# Designing a nanobody against a Penicillium receptor L-domain protein

The target is a receptor L-domain domain-containing protein from Penicillium.

Target sequence, possibly one domain of the protein: MRIVSAWQKAVAKSDACSSSVTISSQSDADKLSSCDRLDGSITISSSINGLLTINNVEEIKGALIAEGVSELTNPFVPDLESVQGGITLSNLNSLTTITMDALSQVSSSVLITGNPQLKTLGFQDLEKVEGQWELAG

Starting nanobody, numbered sequentially along the chain: QVQLQESGGGLVQAGGSLRLSCAASGSISGIDVSTWYRQAPGKQREWVATMFSNGRTLYASSVEGRFTLSRDNAKNTVYLQMNSLKPEDTAVYYCNLADDSQYYWGQGTQVTVSS

Modelled complex:
């Protein structure tokens, strides 16, 4: 059973987890739940509104990007531990909360700009940002 | 409106220390996130250090181990203790203070480190 689970996870990772993803719906995000590591980037499409939940992803080798997603209120990414390509959350007119409380390291920049409604930064475990940190309204 | 005043810059010999202060005047709801940036002549502004509301700190790799953030919430003031200063630390230092809904910027304070 455990051997089958490890084999199944490895196969799913090579198929769904090895390229960049554009998330246009919660269903697209749910498909990433088989990926503890994503080899590409995640881009959140302007069609997303409200809470977006991305479960089980622990590492993103690329970037996490949301630009101009006017109705996104909370990227809820509770298991994320590291991002290599950086995080860009910009011009998100409805963003109130970022939830990435397991995130400990970003190997590039964290750019959080132009988010006039932002009230809560869920970066409880963040220890290292190798690039630039920018938090501006 | 809220105004930020940086102070504590100046001329110092390499190996020396300075403590920068960033004080907020006016009404703010407290300091949720405080950040120092710096900009040297002819270079892009770069991040130096950040402190979150829970006291957790982040430092750029170029200053880690030498610079320390601290704060006095009763005075709405953030401090950057800069030890073991190097000529490469020469820059204008800017503070940014974010409360739960707004971002405030200072005018900058010059730090010059001579060898």
């Amino acid at each position: 059973m455990r051997i089958v689970s490890a084999w199944q996870k490895a196969v799913a990772k090579s198929d769904a987890c090895s390229s960049s993803v554009t998330i246009s719906s919660q269903s697209d995000a749910d498909k990433l739940s088989s990926c503890d590591r994503l080899d590409g980037s995640i881009t959140i499409s302007s069609s997303i509104n409200g809470l977006l939940t991305i479960n089980n992803v622990e590492e993103i080798k690329g970037a996490l990007i949301a630009e101009g997603v006017s109705e996104l209120t909370n990227p809820f990414v509770p298991d994320l531990e590291s991002v290599q390509g950086g995080i860009t959350l910009s011009n998100l007119n409805s963003l109130t909360t970022i939830t990435m409380d397991a995130l400990s390291q970003v190997s590039s920049s964290v750019l959080i700009t132009g988010n006039p409604q932002l009230k809560t930064l869920g970066f409880q475990d963040l220890e290292k940002v190798e690039g630039q940190w920018e938090l501006a309204g | 409106q809220v105004q930020l005043q940086e102070s504590g810059g100046g001329l110092v010999q390499a190996g020396g220390s300075l403590r920068l202060s960033c004080a907020a005047s006016g009404s703010i709801s407290g300091i949720d996130v405080s950040t120092w940036y710096r900009q040297a002549p002819g270079k892009q502004r770069e991040w130096v250090a950040t402190m979150f509301s829970n006291g957790r700190t982040l430092y750029a790799s170029s200053v880690e181990g030498r610079f320390t953030l601290s704060r006095d919430n009763a005075k709405n003031t953030v401090y950057l203790q800069m030890n073991s200063l190097k000529p490469e630390d020469t820059a204008v230092y800017y503070c940014n203070l974010a409360d739960d809904s707004q971002y405030y910027w200072g005018q900058g304070t010059q730090v010059t480190v001579s060898s």

Every structure and outcome here comes from computational prediction, with nothing measured in a laboratory.

## CDR2 and the CDR3 tyrosine

Binder Ser53, in CDR2, makes no lasting contact with the target. Does changing serine 53 to glutamate improve the modelled fit?

No, predicted binding is about the same, and the starting design remains the running best. The glutamate also finds no partner, which probably explains why its charge is tolerated.

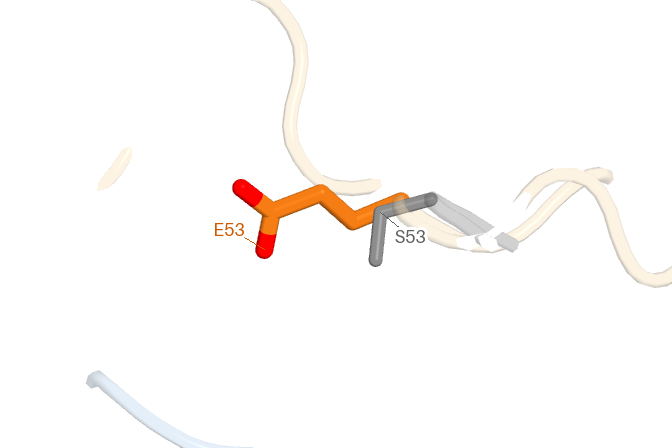
Binder serine 53 (gray) to glutamate (orange), with no target residue, blue in other close-ups, near enough to draw. The close-ups each come from a single predicted structure, whose polar contacts are dashed; some don't hold up in repeat predictions, and the text doesn't count them.

Binder Thr50 rests on target Trp133, and binder Asp100 grazes target Leu118 and Lys119. Binder Arg56 lies along target Gln124 to Leu126, hydrogen-bonding to the Gln124 backbone and forming a salt bridge with Glu127. Do threonine 50 to tryptophan, arginine 56 to lysine and aspartate 100 to tryptophan give the target a stronger predicted partner?

No, a far weaker one is predicted, and the candidate cannot be placed reliably on the target. A bulky tryptophan may crowd the interface, but no single substitution can be blamed.

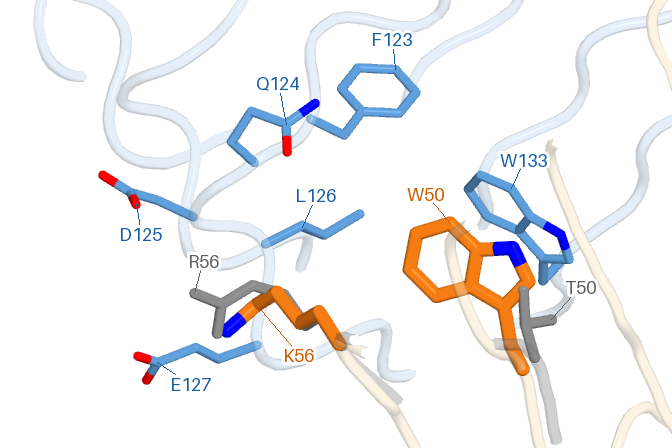
Binder arginine 56 to lysine and threonine 50 to tryptophan, with target Phe123 to Glu127 and Trp133.

Binder Tyr103, in CDR3, covers target Leu135, Ala136 and Gly137. Is the tyrosine 103 to valine candidate predicted to bind more tightly or more loosely than the running best?

More loosely, in the model. Valine only brushes target Leu135 and Gly137, and is probably too short to cover the surface that the ring spans.

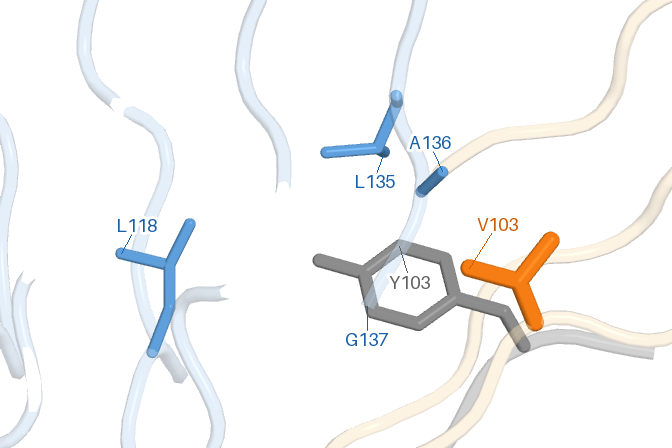
Binder tyrosine 103 to valine, with target Leu118, Leu135, Ala136 and Gly137.

Binder Phe52 leans on target Trp133, while binder Ser34 and Ser53 have no stable target contacts. Would one anticipate weaker predicted binding from serine 34 to alanine, phenylalanine 52 to leucine and serine 53 to glutamate?

No, better binding is predicted, and all three enter the running best. The leucine still meets target Trp133. Binder Asn54 and Ser101 gain hydrogen bonds to the backbones of target Gln124 and Leu118, respectively, and binder Arg56 gains a salt bridge with target Asp125. The loops may settle more favorably, though the substitution responsible is not isolated.

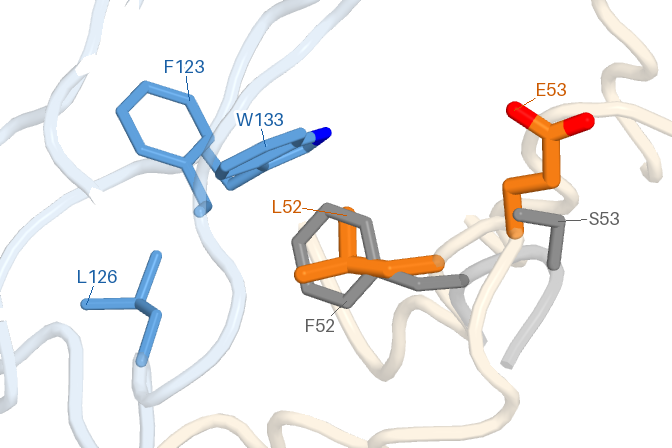
Binder phenylalanine 52 to leucine and serine 53 to glutamate, with target Phe123, Leu126 and Trp133.

Binder Tyr103 still lies across target Leu135 to Gly137. What is the net effect on predicted binding of changing tyrosine 103 to phenylalanine?

A net loss is predicted. The ring keeps target Leu135 and Gly137 but leaves Ala136, and binder Ser101 loses its hydrogen bond. The tyrosine hydroxyl may help position the ring and its loop.

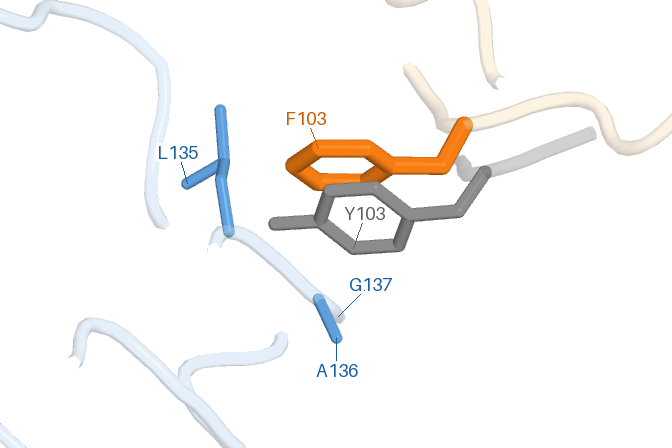
Binder tyrosine 103 to phenylalanine, with target Leu135, Ala136 and Gly137.

## The surfaces around target Trp133 and Leu118

Binder Thr35 grazes target Trp133, binder Leu52 rests against it, and binder Leu58 touches it along with target Leu126 and Glu127. How does predicted affinity change with threonine 35 to valine, leucine 52 to threonine and leucine 58 to asparagine?

Predicted affinity falls sharply, and no dependable bound arrangement emerges. Replacing both leucines with polar residues plausibly strips hydrophobic cover from target Trp133, although the substitutions cannot be judged separately.

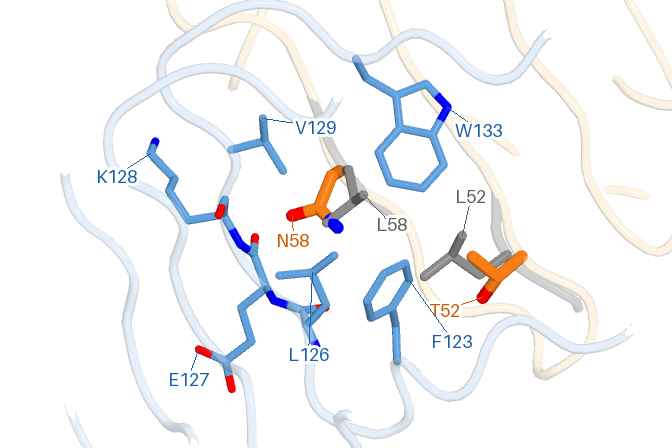
Binder leucine 58 to asparagine and leucine 52 to threonine, laid onto the earlier design's pose, with target Phe123, Leu126 to Val129 and Trp133.

Binder Ser101, in CDR3, hydrogen-bonds to the backbone of target Leu118. Does serine 101 to glycine improve modelled complementarity?

Yes, predicted binding improves, and the glycine is carried forward. It only skims target Leu118 and Lys119, but binder Leu52 now reaches target Leu126, and binder Tyr37 moves its hydrogen bond from the backbone of target Trp133 to that of Leu135. Glycine permits backbone shapes that other residues disfavor, which may let the nanobody seat better.

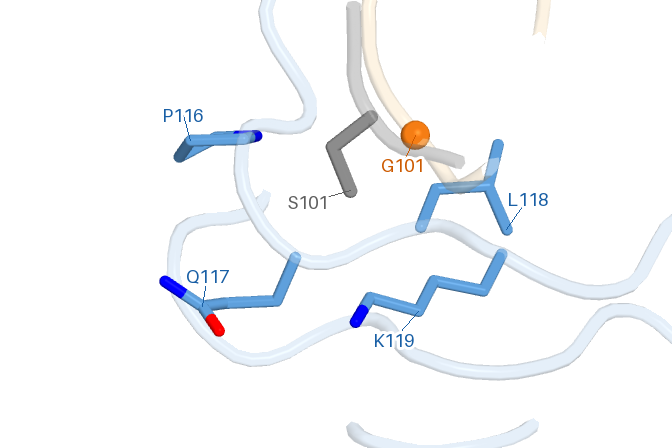
Binder serine 101 to glycine, with target Pro116 to Lys119.

Binder Leu58 contacts target Leu126 to Lys128 and Trp133, binder Asp100 forms a salt bridge with target Lys119, and binder Tyr103 covers target Leu135 to Gly137. Do leucine 58 to glutamine, aspartate 100 to tryptophan and tyrosine 103 to phenylalanine make a stronger predicted partner than the running best?

No, a much weaker one is predicted, with its position on the target uncertain. The phenylalanine is unfavorable alone in an earlier design, and giving up a hydrophobic side chain and a charge pair probably adds to the cost.

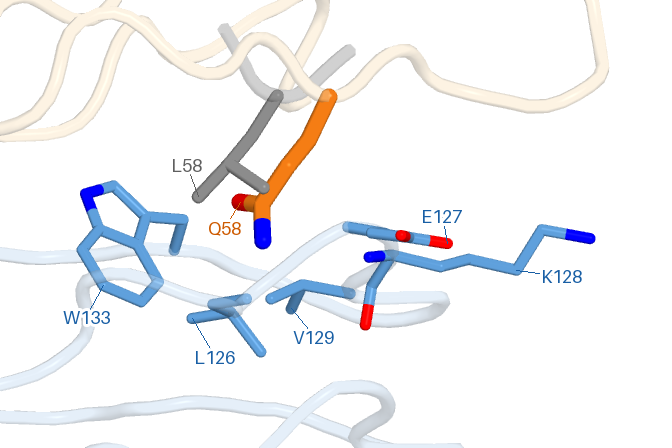
Binder leucine 58 to glutamine, with target Leu126 to Val129 and Trp133.

Binder Thr35 lightly touches target Trp133, binder Leu52 meets target Leu126 and Trp133, and binder Tyr103 spans target Leu135 to Gly137. Is a candidate with threonine 35 to serine, leucine 52 to tyrosine and tyrosine 103 to phenylalanine expected to be a tighter or a looser binder?

A far looser one is expected. The modelled complex is too uncertain for contacts to explain why, though a larger, more polar side chain at binder position 52 may compound the loss of the hydroxyl at 103.

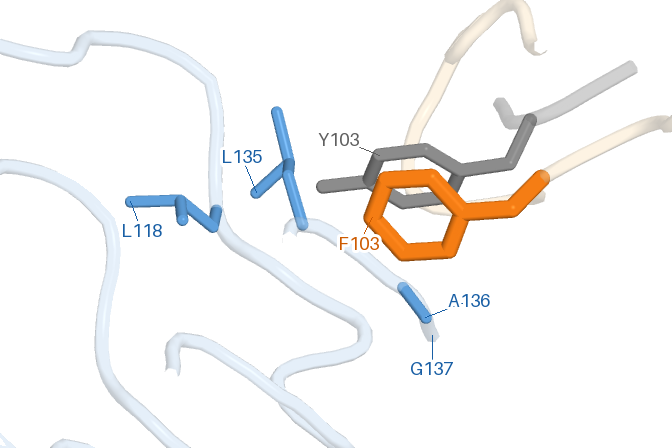
Binder tyrosine 103 to phenylalanine, with target Leu118 and Leu135 to Gly137.

Binder Glu53 has no consistent partner on the target. Would one anticipate weaker predicted binding on returning glutamate 53 to serine?

No, comparable binding is expected, and the running best keeps the glutamate. Serine finds no partner either, and binder Tyr37 loses its bond to target Leu135 without evident cost. The earlier gain that accompanies the glutamate therefore probably comes from binder Ala34, Leu52 or both.

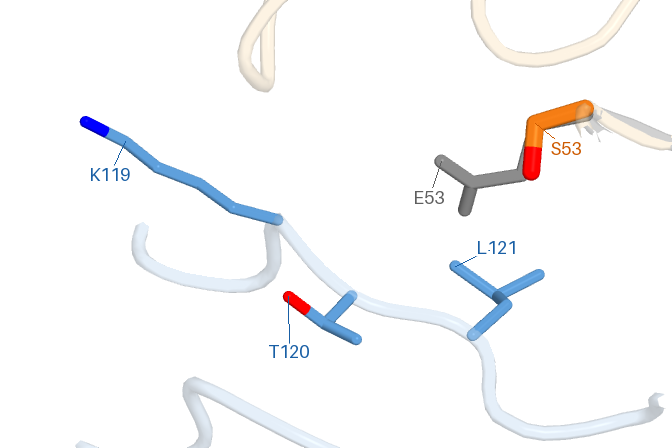
Binder glutamate 53 to serine, with target Lys119, Thr120 and Leu121.

Binder Leu58 sits against target Leu126 to Lys128 and Trp133, while binder Ala98, in CDR3, scarcely reaches target Leu135. What is the net predicted effect of leucine 58 to phenylalanine together with alanine 98 to phenylalanine?

A net gain in binding is predicted, and both join the running best. Binder Phe58 contacts target Leu126, Glu127, Val129 and Trp133, while binder Phe98 nestles among target Leu118, Lys119, Leu121 and Leu135. Binder Leu52 trades target Leu126 and Trp133 for Phe123, and binder Thr50 loses a hydrogen bond to target Trp133. The added hydrophobic burial probably outweighs these losses.

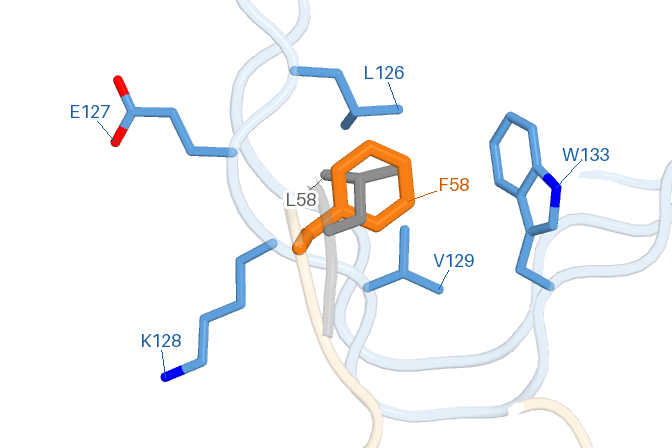
Binder leucine 58 to phenylalanine, with target Leu126 to Val129 and Trp133.

Binder Phe58 now covers the patch around target Trp133, and binder Phe98 the target's leucine cluster. How does predicted affinity respond to phenylalanine 58 to histidine plus phenylalanine 98 to methionine?

Predicted affinity drops steeply, and the model finds no convincing placement. Histidine is more polar and methionine more flexible, so either or both may suit these hydrophobic patches less well.

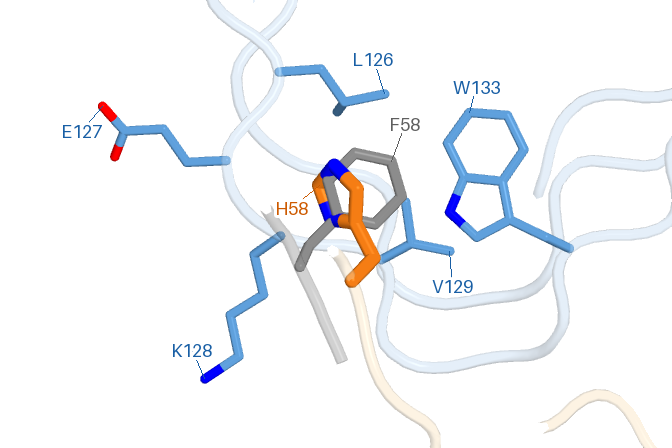
Binder phenylalanine 58 to histidine, with target Leu126 to Val129 and Trp133.

Binder Thr50 and Phe58 both touch target Trp133, and the phenylalanine also meets target Leu126, Glu127 and Val129. Do threonine 50 to leucine and phenylalanine 58 to tyrosine improve the modelled fit?

No, predicted binding worsens greatly. The leucine stays on target Trp133, but the tyrosine leaves target Val129 and Trp133 and hydrogen-bonds to the Leu126 backbone. Binder Trp47 and Arg56 also gain bonds to the target backbone, while the arginine loses target Asp125. New hydrogen bonds apparently do not repay the lost packing and salt bridge, whichever substitution is responsible.

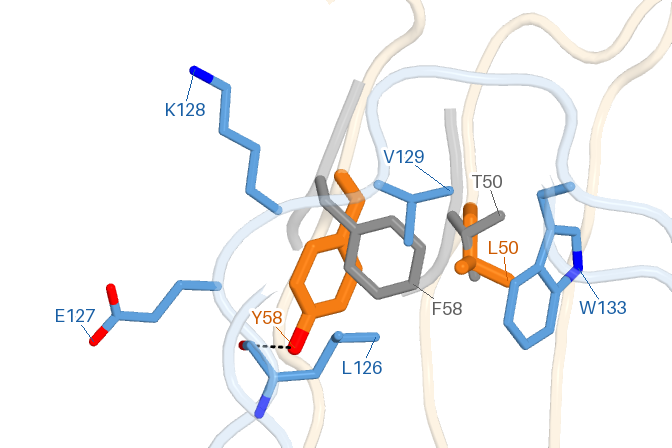
Binder phenylalanine 58 to tyrosine and threonine 50 to leucine, with target Leu126 to Val129 and Trp133.

## The target loop from Gln124 to Glu127

Binder Val33, in CDR1, touches target Leu135, and binder Asn54 hydrogen-bonds to the backbone of target Gln124. Would one anticipate weaker predicted binding from valine 33 to proline with asparagine 54 to histidine?

Yes, binding is predicted to weaken. Proline keeps the contact with target Leu135, but histidine has no steady partner, and binder Arg56 loses its salt bridge with target Asp125. New packing by binder Trp47 and Leu52 seems not to compensate for these polar losses, and proline's rigidity may also contribute.

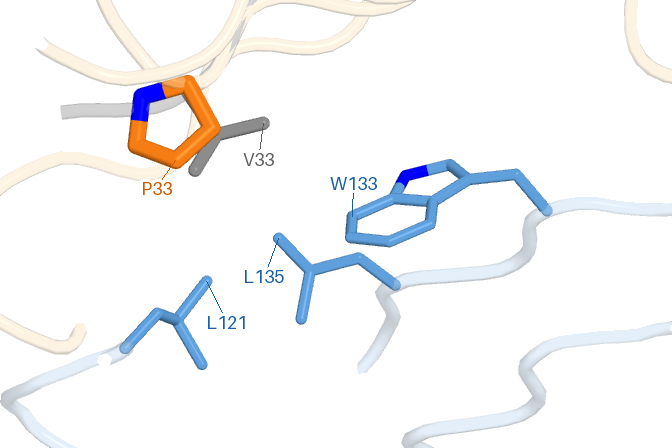
Binder valine 33 to proline, with target Leu121, Trp133 and Leu135.

Binder Arg56 bonds to the backbone of target Gln124 and forms salt bridges with target Asp125 and Glu127. What is the net predicted effect of arginine 56 to lysine?

Essentially none is predicted, so the arginine stays. Lysine lies against target Gln124 and Asp125 and keeps the salt bridge with Glu127. Elsewhere, binder Thr50 regains its hydrogen bond and binder Asp100 loses its salt bridge. Positive charge appears to matter more here than side-chain shape.

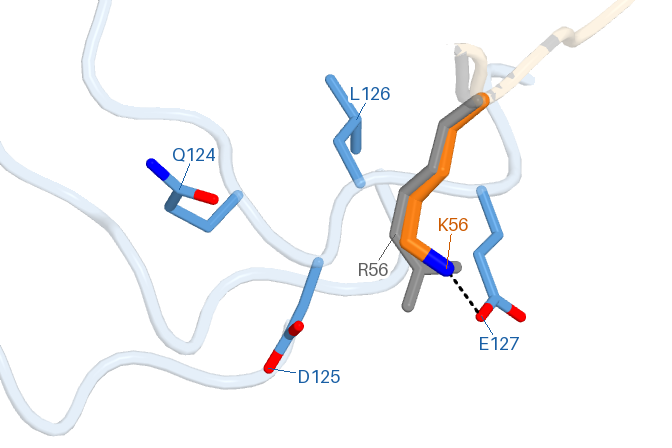
Binder arginine 56 to lysine, with target Gln124 to Glu127.

Binder Arg56 thus remains paired with target Asp125 and Glu127. How does predicted affinity change with arginine 56 to glutamate?

Predicted affinity falls a long way. The salt bridges vanish, and the new negative charge sits close to target Glu127. Given that lysine is tolerated, the likely cause is attraction turning into repulsion.

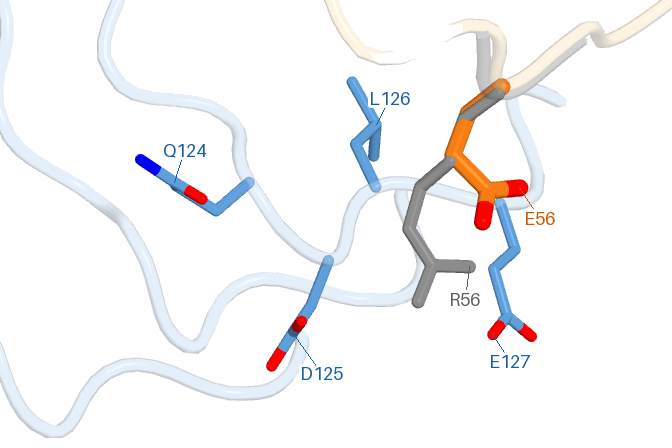
Binder arginine 56 to glutamate, with target Gln124 to Glu127.

## CDR3 and the target's leucine cluster

Binder Arg56 pairs with target Asp125 and Glu127, binder Phe98 meets the target's leucine cluster, and binder Tyr103 covers target Leu135 to Gly137. Do arginine 56 to lysine, phenylalanine 98 to tyrosine and tyrosine 103 to glutamate make a tighter or a looser predicted binder?

A looser one is predicted. The lysine pairs with target Glu127. The new tyrosine bonds to the backbone of target Leu118 but rests only on Leu135, while the glutamate touches target Ala136 and bonds to the Gly137 backbone. Since lysine alone is neutral, reduced hydrophobic packing by CDR3 is the likelier cause.

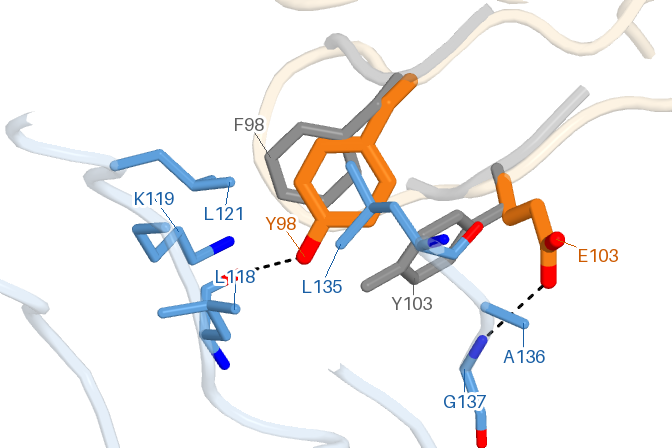
Binder phenylalanine 98 to tyrosine and tyrosine 103 to glutamate, with target Leu118, Lys119, Leu121 and Leu135 to Gly137.

Binder Phe98 contacts target Leu118, Lys119, Leu121 and Leu135. Would one anticipate weaker predicted binding from phenylalanine 98 to valine?

Yes, predicted binding is weaker. Valine merely grazes target Leu135, although binder Thr50 and Leu52 regain interactions with target Trp133. Both side chains are hydrophobic, so this isolated substitution suggests that the ring's size and reach matter.

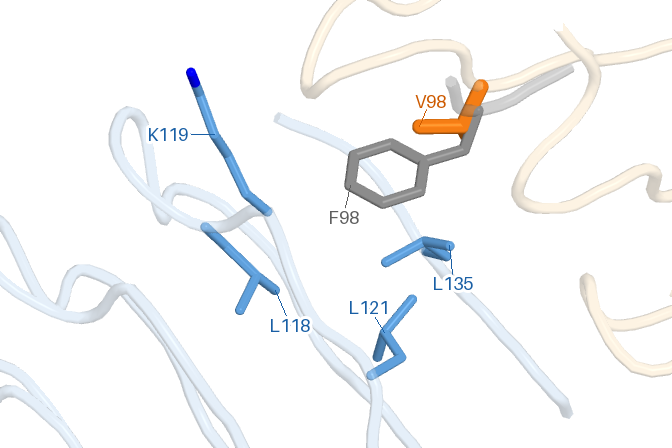
Binder phenylalanine 98 to valine, with target Leu118, Lys119, Leu121 and Leu135.

## The whole interface

The overall best design carries serine 34 to alanine, phenylalanine 52 to leucine, serine 53 to glutamate, leucine 58 to phenylalanine, alanine 98 to phenylalanine and serine 101 to glycine. It is predicted to bind far better than the starting nanobody, and its interface is modelled with confidence.

Final sequence: QVQLQESGGGLVQAGGSLRLSCAASGSISGIDVATWYRQAPGKQREWVATMLENGRTFYASSVEGRFTLSRDNAKNTVYLQMNSLKPEDTAVYYCNLFDDGQYYWGQGTQVTVSS

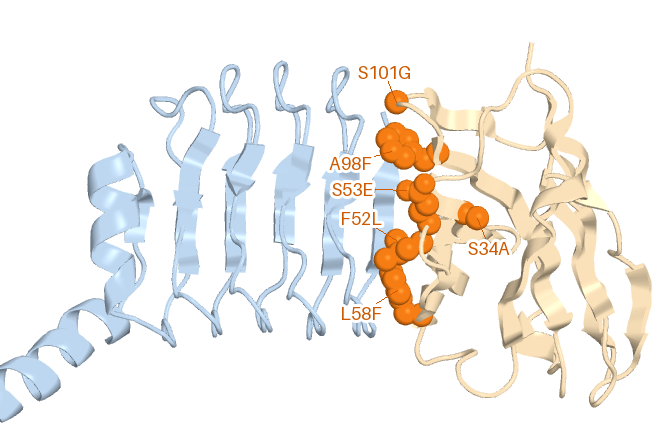
The final complex, with the target pale blue, the binder pale orange and side chains that differ from the start as orange spheres.

The predictions favor hydrophobic cover on two target patches. Binder Phe98 reaches across target Leu118, Leu121 and Leu135, while binder Phe58, introduced only alongside it, joins binder Trp47 and Thr50 around target Trp133. Binder Leu52 rests on target Phe123. At binder position 103, tyrosine is favored over phenylalanine or valine, and at 101 glycine is favored over serine.

They also favor a positive side chain, arginine or lysine, at binder position 56, facing target Asp125 and Glu127. Binder Tyr37 and Asn54 bond to the target backbone, and binder Arg45 and Asp100 pair with target Glu134 and Lys119, respectively, though none is substituted alone. Binder position 53 accepts serine or glutamate.

The predictions most directly disfavor a negative charge at binder position 56 and a small side chain at 98 or 103. Bulkier residues at 50, more polar ones at 52 or 58, and tryptophan at 100 also look worth avoiding, although that evidence comes only from combined substitutions.